Client: The site I want to cover on a protein-tyrosine-phosphatase from Spirurina mixes charges, exposed backbone and hydrophobic patches, mostly on loops. How does a binder make up for the water it displaces there?

The target is: MFAPKLYDVSEVRPYLYLSGFGCITEKKLRDLGITHIIDATNLPNNPHYEGIEYLHIMVDDSLTANLIPHFGNAAQFIRNAQKKSGKALIYCAAGISRSSSLCIMSLVLNEGLSLREAYYDVLDKRPFISPNMTFWRQMIEYECKERGQNTVELLRGMARPIPDVYIKKVKSNVIVAMDKTKQMS

My starting minibinder, 67 residues long, is: MFFFFSRLLKKIFEQVKKDARRIYREFARNGDPEKGRRILRQMLREIDDAMENIGTLDEILRRLLRQ

Structure prediction before any mutation:
């Protein structure tokens, strides 16, 4: 049975992996050759394995959480893994929101991708990622401040904001119609 | 076509919820039910938020397709 779900570890790059907590075993880490781990669960006492370096990011997946101060540290930790010819794994509880946001921004910071490009690259490898709207606002704000770019817009006029990248590019008239209803803050 | 796409995504997230419950049961069986509960709560919050976004997207697409 194919299971591209919580148990899967997604290979975003040869050096960069993304998952939820449930597939983290020593055997899996050794089989993939993981040398560096970013633990974004905000849970105490997760197992540590010898020979693996750890970065803990103590942020809940909530509307009041703040990932902005962690984007730089996470990206640097991943760069350090690359320099040592190692491999980094980022995980949170489900591999949907916190870890995917950190993964996306590591591509922006380390590979020079726009936020839009980085999201599509990660989505291609893990198709159910869904950063929460607080993290989307923070990633958009970060790209604007650090690069002078706004490559993803939060579409408004609905019960909740939706980033424009959630709308697959099937027809251009869908995107244009939504732009007419959006509000920028 | 747009309706079928959103239904597929909802089905994927329902399967992910089943996986989250299985992980909780593994932690509870191994003697740490409080940590299992915290992880499950985090997983379900992430999934439910993602599913709400799909519902909003589905509403937007339905309105546009009526034109």
């Amino acid at each position: 049975m194919f299971a591209p779900k919580l148990y899967d570890v997604s290979e975003v790059r040869p050096y960069l992996y993304l998952s939820g907590f449930g597939c983290i075993t020593e055997k899996k880490l050794r089989d993939l050759g993981i040398t560096h781990i970013i633990d974004a669960t905000n849970l105490p006492n997760n197992p540590h394995y010898e020979g693996i370096e750890y970065l803990h990011i103590m942020v809940d997946d909530s509307l009041t959480a703040n990932l902005i101060p962690h984007f730089g540290n996470a990206a640097q930790f991943i760069r350090n893994a690359q320099k040592k010819s190692g491999k980094a794994l980022i995980y949170c509880a489900a591999g949907i929101s916190r870890s995917s946001s950190l993964c996306i921004m590591s591509l922006v910071l380390n590979e020079g991708l726009s936020l839009r490009e980085a999201y599509y690259d990660v989505l291609d490898k893990r198709p159910f990622i869904s950063p929460n709207m607080t993290f989307w606002r923070q990633m958009i704000e970060y790209e604007c401040k650090e690069r002078g770019q706004n490559t993803v817009e939060l579409l408004r006029g609905m019960a909740r904001p939706i980033p424009d990248v959630y709308i697959k590019k099937v027809k251009s008239n869908v995107i244009v119609a939504m732009d007419k209803t959006k509000q920028m803050s | 076509m747009f309706f079928f796409f959103s239904r597929l995504l909802k089905k994927i997230f329902e399967q992910v919820k089943k996986d989250a419950r299985r992980i909780y049961r593994e932690f509870a069986r191994n003697g740490d039910p409080e940590k299992g509960r915290r992880i499950l709560r985090q997983m379900l919050r992430e999934i439910d938020d993602a599913m709400e976004n799909i519902g909003t997207l589905d509403e937007i697409l339905r309105r546009l397709l009526r034109q």

Consultant: Its two helices need side chains that complement that surface. Every structure and outcome here is computed by a predictive model, not measured. Substitutions are always in the binder, and each design is compared with the best so far, the template.

Client: True or false: arginine in place of Glu46, with methionine in place of Leu61, weakens binding.

Consultant: True, predicted binding is weaker. Glu46 hydrogen-bonds to the backbone of target Ala94, Ile96 and Ser97 and forms a salt bridge with Arg98. Arginine trades those bonds for a salt bridge with target Asp61, apparently a poor exchange, though Met61 also changes things by settling against target Val174. The template stays.

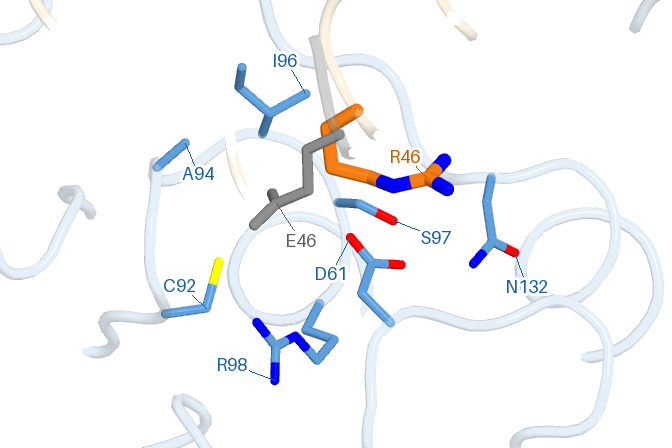
Arginine in place of Glu46 near target Asp61 and Arg98, with the old side chain gray, the new orange and target residues blue. Here and below, any dashes link polar atoms that lie close in one sampled model; the discussion ignores those that don't recur across predictions.

Client: Do histidine in place of Phe13 and methionine in place of Ala20 make the association less stable?

Consultant: No, predicted stability is about the same, and neither is kept. Position 13 loses its packing against target Phe128, and position 20 its faint touch on Leu6. The binder shifts, bringing its Leu8 onto target Pro127 and Phe128, which may compensate.

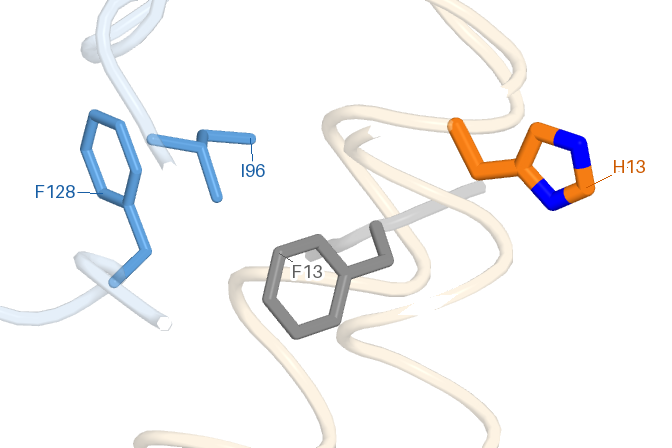
Histidine in place of Phe13, near target Ile96 and Phe128.

Client: Can I order arginine in place of Glu46 alone without losing binding?

Consultant: No, binding is expected to drop, so Glu46 stays. Arginine again pairs with target Asp61 and gives up the backbone bonds and Arg98, while binder Gln42 loses its bond to target Thr41. This pocket seems to prefer an anion, as suits a phosphate-binding loop.

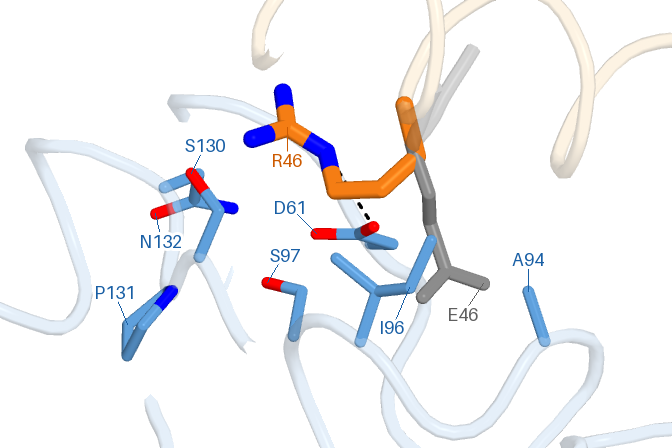
Arginine in place of Glu46, near target Asp61, Ile96 and Ser97.

Client: Tell me whether histidine in place of Val16 improves affinity.

Consultant: Yes, predicted affinity improves. Valine rests only on target Leu6. Histidine keeps that contact, reaches Lys5 and Phe128, and hydrogen-bonds to the Pro4 backbone. A flat ring with polar nitrogens probably suits this mix of greasy side chains and open backbone. His16 joins the template.

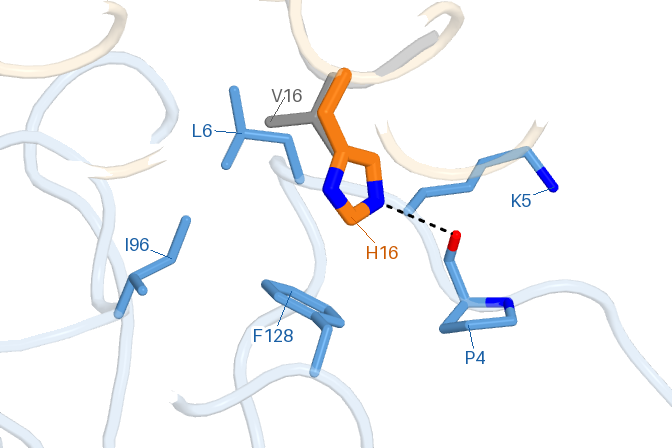
Histidine in place of Val16, near target Pro4, Lys5, Leu6 and Phe128.

Client: Quick check on arginine in place of Phe5, tyrosine in place of Phe13 and aspartate in place of Glu52: gain, loss or wash?

Consultant: A predicted gain, and all three are carried forward. Tyr13 still lies against target Phe128 and adds a hydrogen bond to its backbone. Asp52 keeps the salt bridge to target Arg160, while Arg5 leaves target Asn173 and grazes Leu123. The new bond may help, but no substitution can be credited alone.

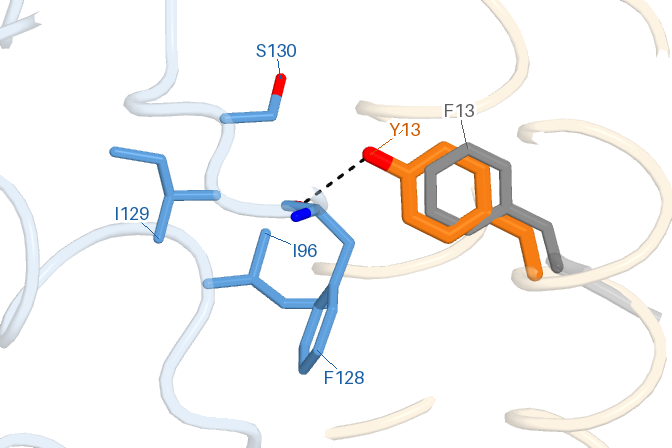
Tyrosine in place of Phe13, near target Ile96 and Phe128.

Client: Classify binding with methionine in place of Arg38: increased, decreased or unchanged.

Consultant: Unchanged in the prediction. Either side chain leans on target Leu43, suggesting that this contact needs a long chain more than a charge. Binder Phe27 loses contact with target Phe21. The template keeps Arg38.

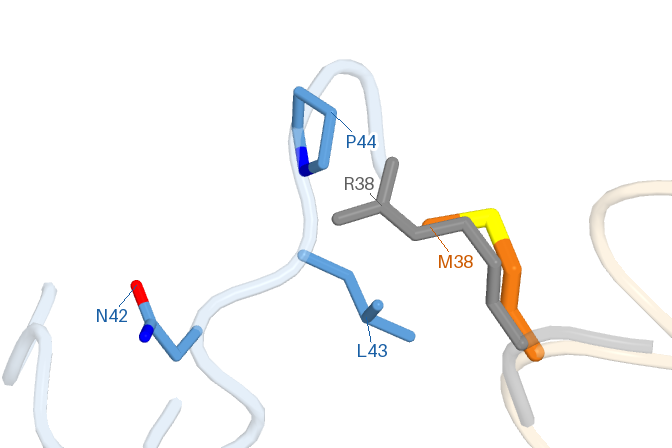
Methionine in place of Arg38, near target Asn42, Leu43 and Pro44.

Client: True or false: valine in place of Leu9, leucine in place of Glu46 and phenylalanine in place of Ile47 weaken binding.

Consultant: True, predicted binding is far weaker, and none is kept. The binder cannot be placed reliably, so its new contacts are unknown. In the template, Leu9 meets target Phe128, and Ile47 grazes target Leu6 and Ile96. Leucine cannot make Glu46's polar bonds, a plausible cause, but the other substitutions may contribute.

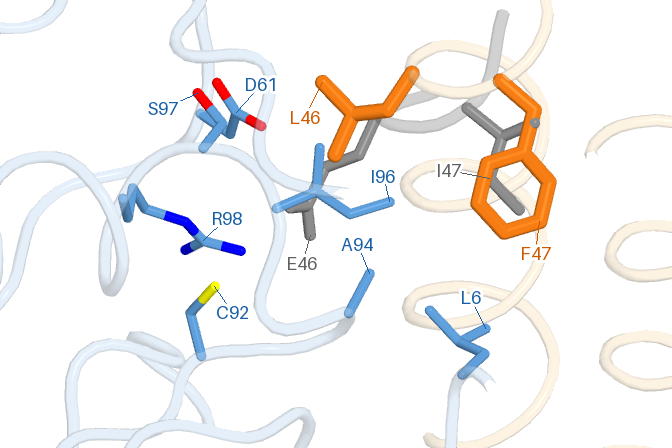
Leucine in place of Glu46 and phenylalanine in place of Ile47, near target Leu6, Ile96 and Arg98.

Client: Do glycine in place of Met1 and arginine in place of Glu46 destabilize the association?

Consultant: Yes, the modelled association is less stable, and the template stays. Met1 has no lasting contact, and glycine only brushes target Asn173. Arg46 once more swaps the pocket's bonds for target Asp61, the likely cause given its effect alone.

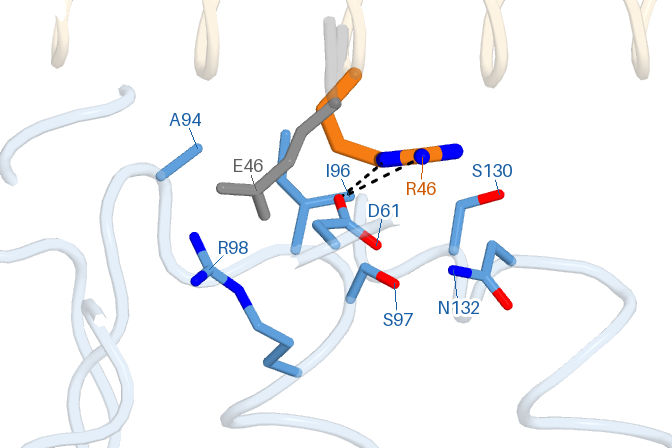
Arginine in place of Glu46, near target Asp61, Ser97 and Arg98.

Client: Can I order alanine in place of Ile60 without losing binding?

Consultant: Yes, binding is expected to hold steady. Isoleucine touches target Met158 and Ile167, whereas alanine reaches only Met158, so the extra bulk seems dispensable. With no gain, the template is unchanged.

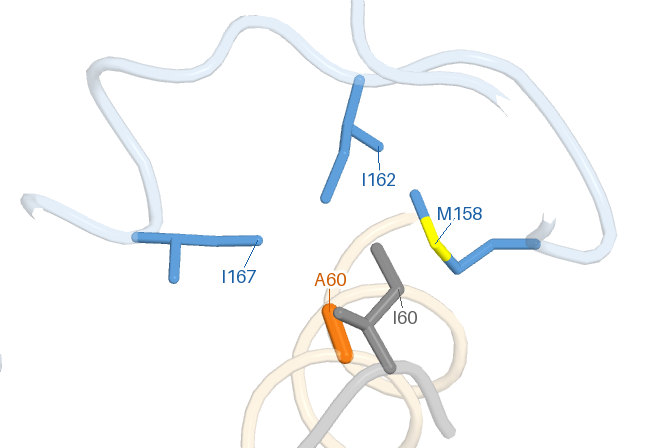
Alanine in place of Ile60, near target Met158, Ile162 and Ile167.

Client: Does arginine in place of Phe3, together with alanine in place of Ile60, improve affinity?

Consultant: Yes, predicted affinity improves, and both enter the template. Ala60 again retains only target Met158. Since it is neutral alone, the gain points to Arg3 or the pairing. Neither residue at position 3 holds a target contact, so the contacts don't explain it.

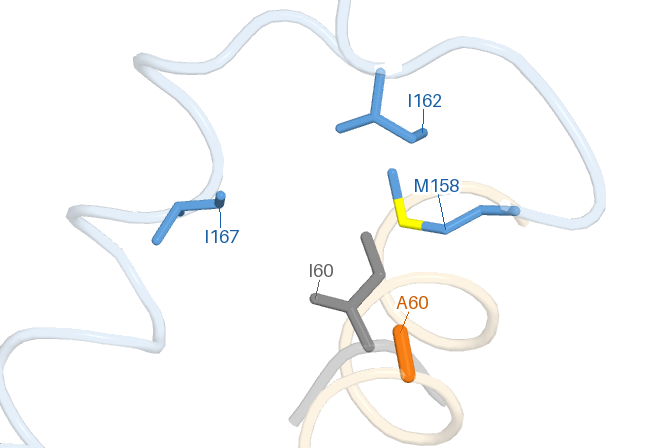
Alanine in place of Ile60, beside target Met158 and Ile167.

Client: Gain, loss or wash for glutamine in place of Phe27, isoleucine in place of Ala50 and phenylalanine in place of Leu57?

Consultant: A large predicted loss, so none is kept. Gln27 nearly loses target Phe21, Ile50 presses on target Ile96, and Phe57 keeps target Tyr166 but exchanges Ile162 and Ile167 for Val170. Binder Tyr13 also leaves target Phe128, and His16 loses its bond to target Pro4. Added bulk may unseat the helices, though the causes can't be separated.

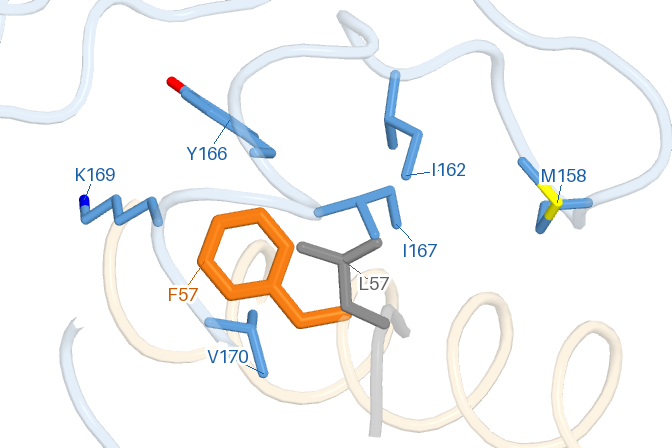
Phenylalanine in place of Leu57, near target Ile162, Tyr166, Ile167 and Val170.

Client: Classify binding with glutamate in place of Asp19, histidine in place of Lys35 and methionine in place of Leu57.

Consultant: Decreased, by prediction, and the template stays. Glu19 keeps target Tyr7 but loses Leu6. His35 keeps the bond to target Asn46 and meets Leu43, but misses the Asn45 backbone. Met57 loses target Ile162, and binder His16 lets go of target Pro4. These losses may together outweigh the contacts gained elsewhere.

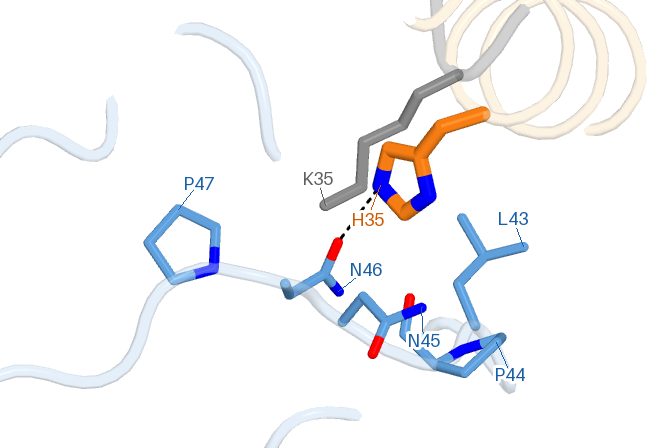
Histidine in place of Lys35, near target Leu43, Asn45 and Asn46.

Client: True or false: glutamine in place of Asp49 weakens binding.

Consultant: True, computed binding is weaker. Aspartate forms a salt bridge with target Arg160, while neutral glutamine only skims Arg160 and Asn132. Binder Asn53 also comes off target Ile162. The charge pair appears to matter, and Asp49 stays.

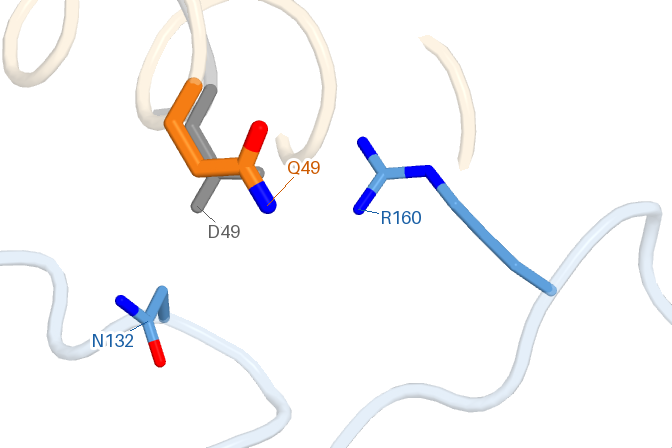
Glutamine in place of Asp49, near target Asn132 and Arg160.

Client: Do isoleucine in place of Asp19, glutamate in place of Asp49 and glutamate in place of Leu65 make the association less stable?

Consultant: Yes, far less stable in the prediction, so none is kept. Ile19 retains target Tyr7 but loses both the packing and the backbone bond at Leu6. Glu49 still pairs with target Arg160, and position 65 has no lasting contact either way. The binder shifts and His16 loses its bond to target Pro4. Disruption around position 19 is plausible but not isolated.

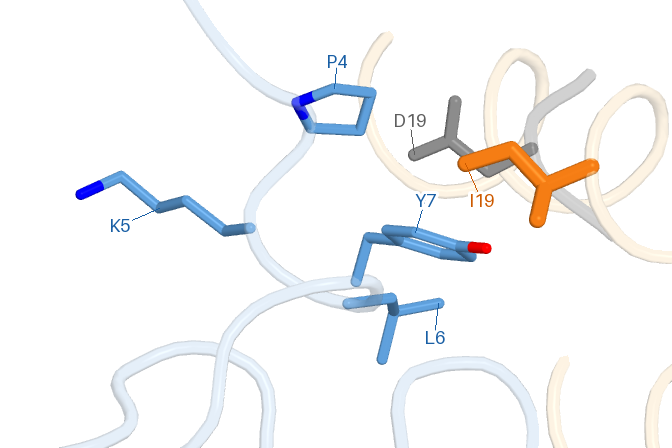
Isoleucine in place of Asp19, near target Leu6 and Tyr7.

Client: Can I order alanine in place of Ile47 without losing binding?

Consultant: No, binding is predicted to drop. Ile47 only grazes target Leu6 and Ile96, and alanine still grazes Ile96. Yet binder His16 loses target Lys5 and its bonds to the Pro4 and Leu6 backbone. Ile47 may brace the first helix from within the binder, and it stays.

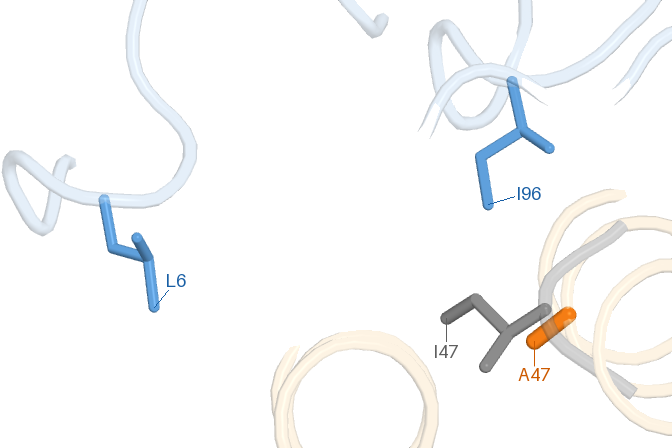
Alanine in place of Ile47, near target Leu6 and Ile96.

Client: Tell me whether phenylalanine in place of Ile12, glutamate in place of Asp19 and glutamate in place of Asp52 improve affinity.

Consultant: No, predicted affinity drops, and the template stays. Phe12 makes only glancing contact with target Pro4, where isoleucine packs, and Glu19 loses the bond to the target Leu6 backbone. Glu52 forms a salt bridge with target Arg160, which Asp52 scarcely reaches in this template, but that apparently cannot compensate.

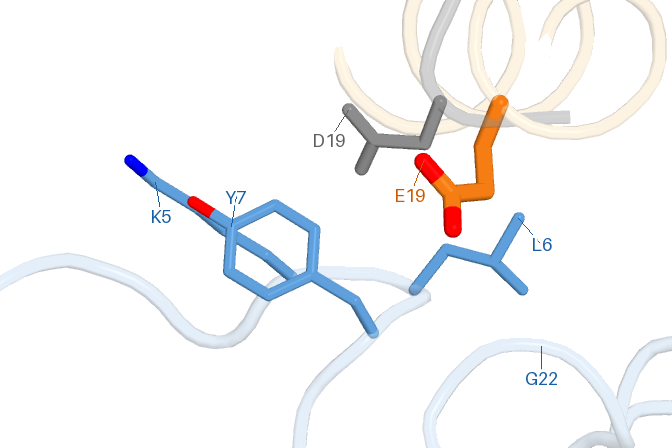
Glutamate in place of Asp19, near target Leu6, Tyr7 and Gly22.

Client: Gain, loss or wash for arginine in place of Glu14 with glutamate in place of Asp19?

Consultant: A predicted wash, and neither is kept. Position 14 holds no target contact either way. Here Glu19 preserves the bond to the target Leu6 backbone and lies along Lys5, Leu6 and Tyr7. Glutamate can evidently fit, so it need not be the cause of the earlier losses that include it.

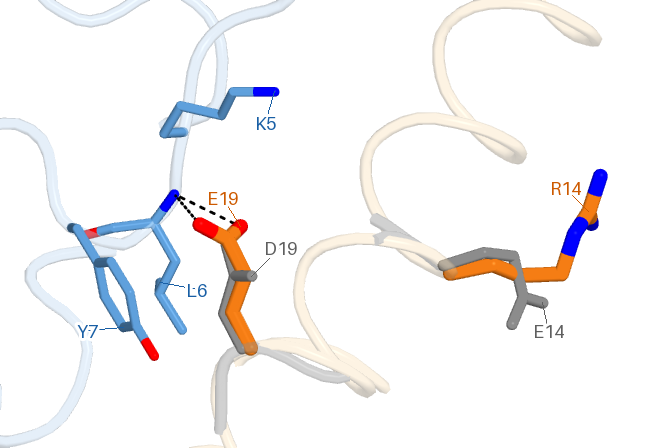
Glutamate in place of Asp19 and arginine in place of Glu14, with target Lys5, Leu6 and Tyr7.

Client: Which design is best overall?

Consultant: The template carrying Arg3, Arg5, Tyr13, His16, Asp52 and Ala60. Its predicted binding is far better than the starting design's, and its interface is modelled with confidence.

Its sequence is: MFRFRSRLLKKIYEQHKKDARRIYREFARNGDPEKGRRILRQMLREIDDAMDNIGTLDEALRRLLRQ

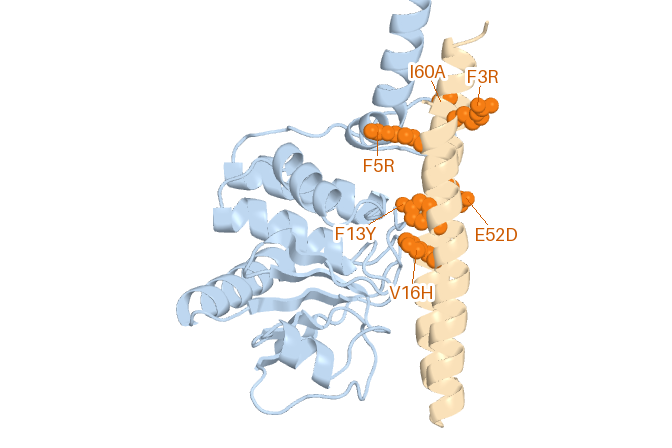
The final complex, with the target pale blue, the binder pale orange and side chains that differ from the start as orange spheres.

Client: What does this target want from a binder?

Consultant: On the second helix, the predictions favor glutamate at 46, bonded to the target's loop backbone and Arg98, and an acid at 49 facing target Arg160. On the first, they favor side chains that both pack and hydrogen-bond to backbone: histidine at 16 beside target Pro4 and Leu6 and, less certainly, tyrosine at 13 and an acid at 19.

They also favor keeping hydrophobic bulk at 47, despite its slight target contact. Binder Ile12, Phe27, Lys35 and Leu57 look worth retaining, although that evidence comes from combined substitutions. Position 38 tolerates methionine, and 60 tolerates alanine. The predictions argue against reversing the charge at 46, neutralizing 49, or making changes that pull His16 away from the target's backbone.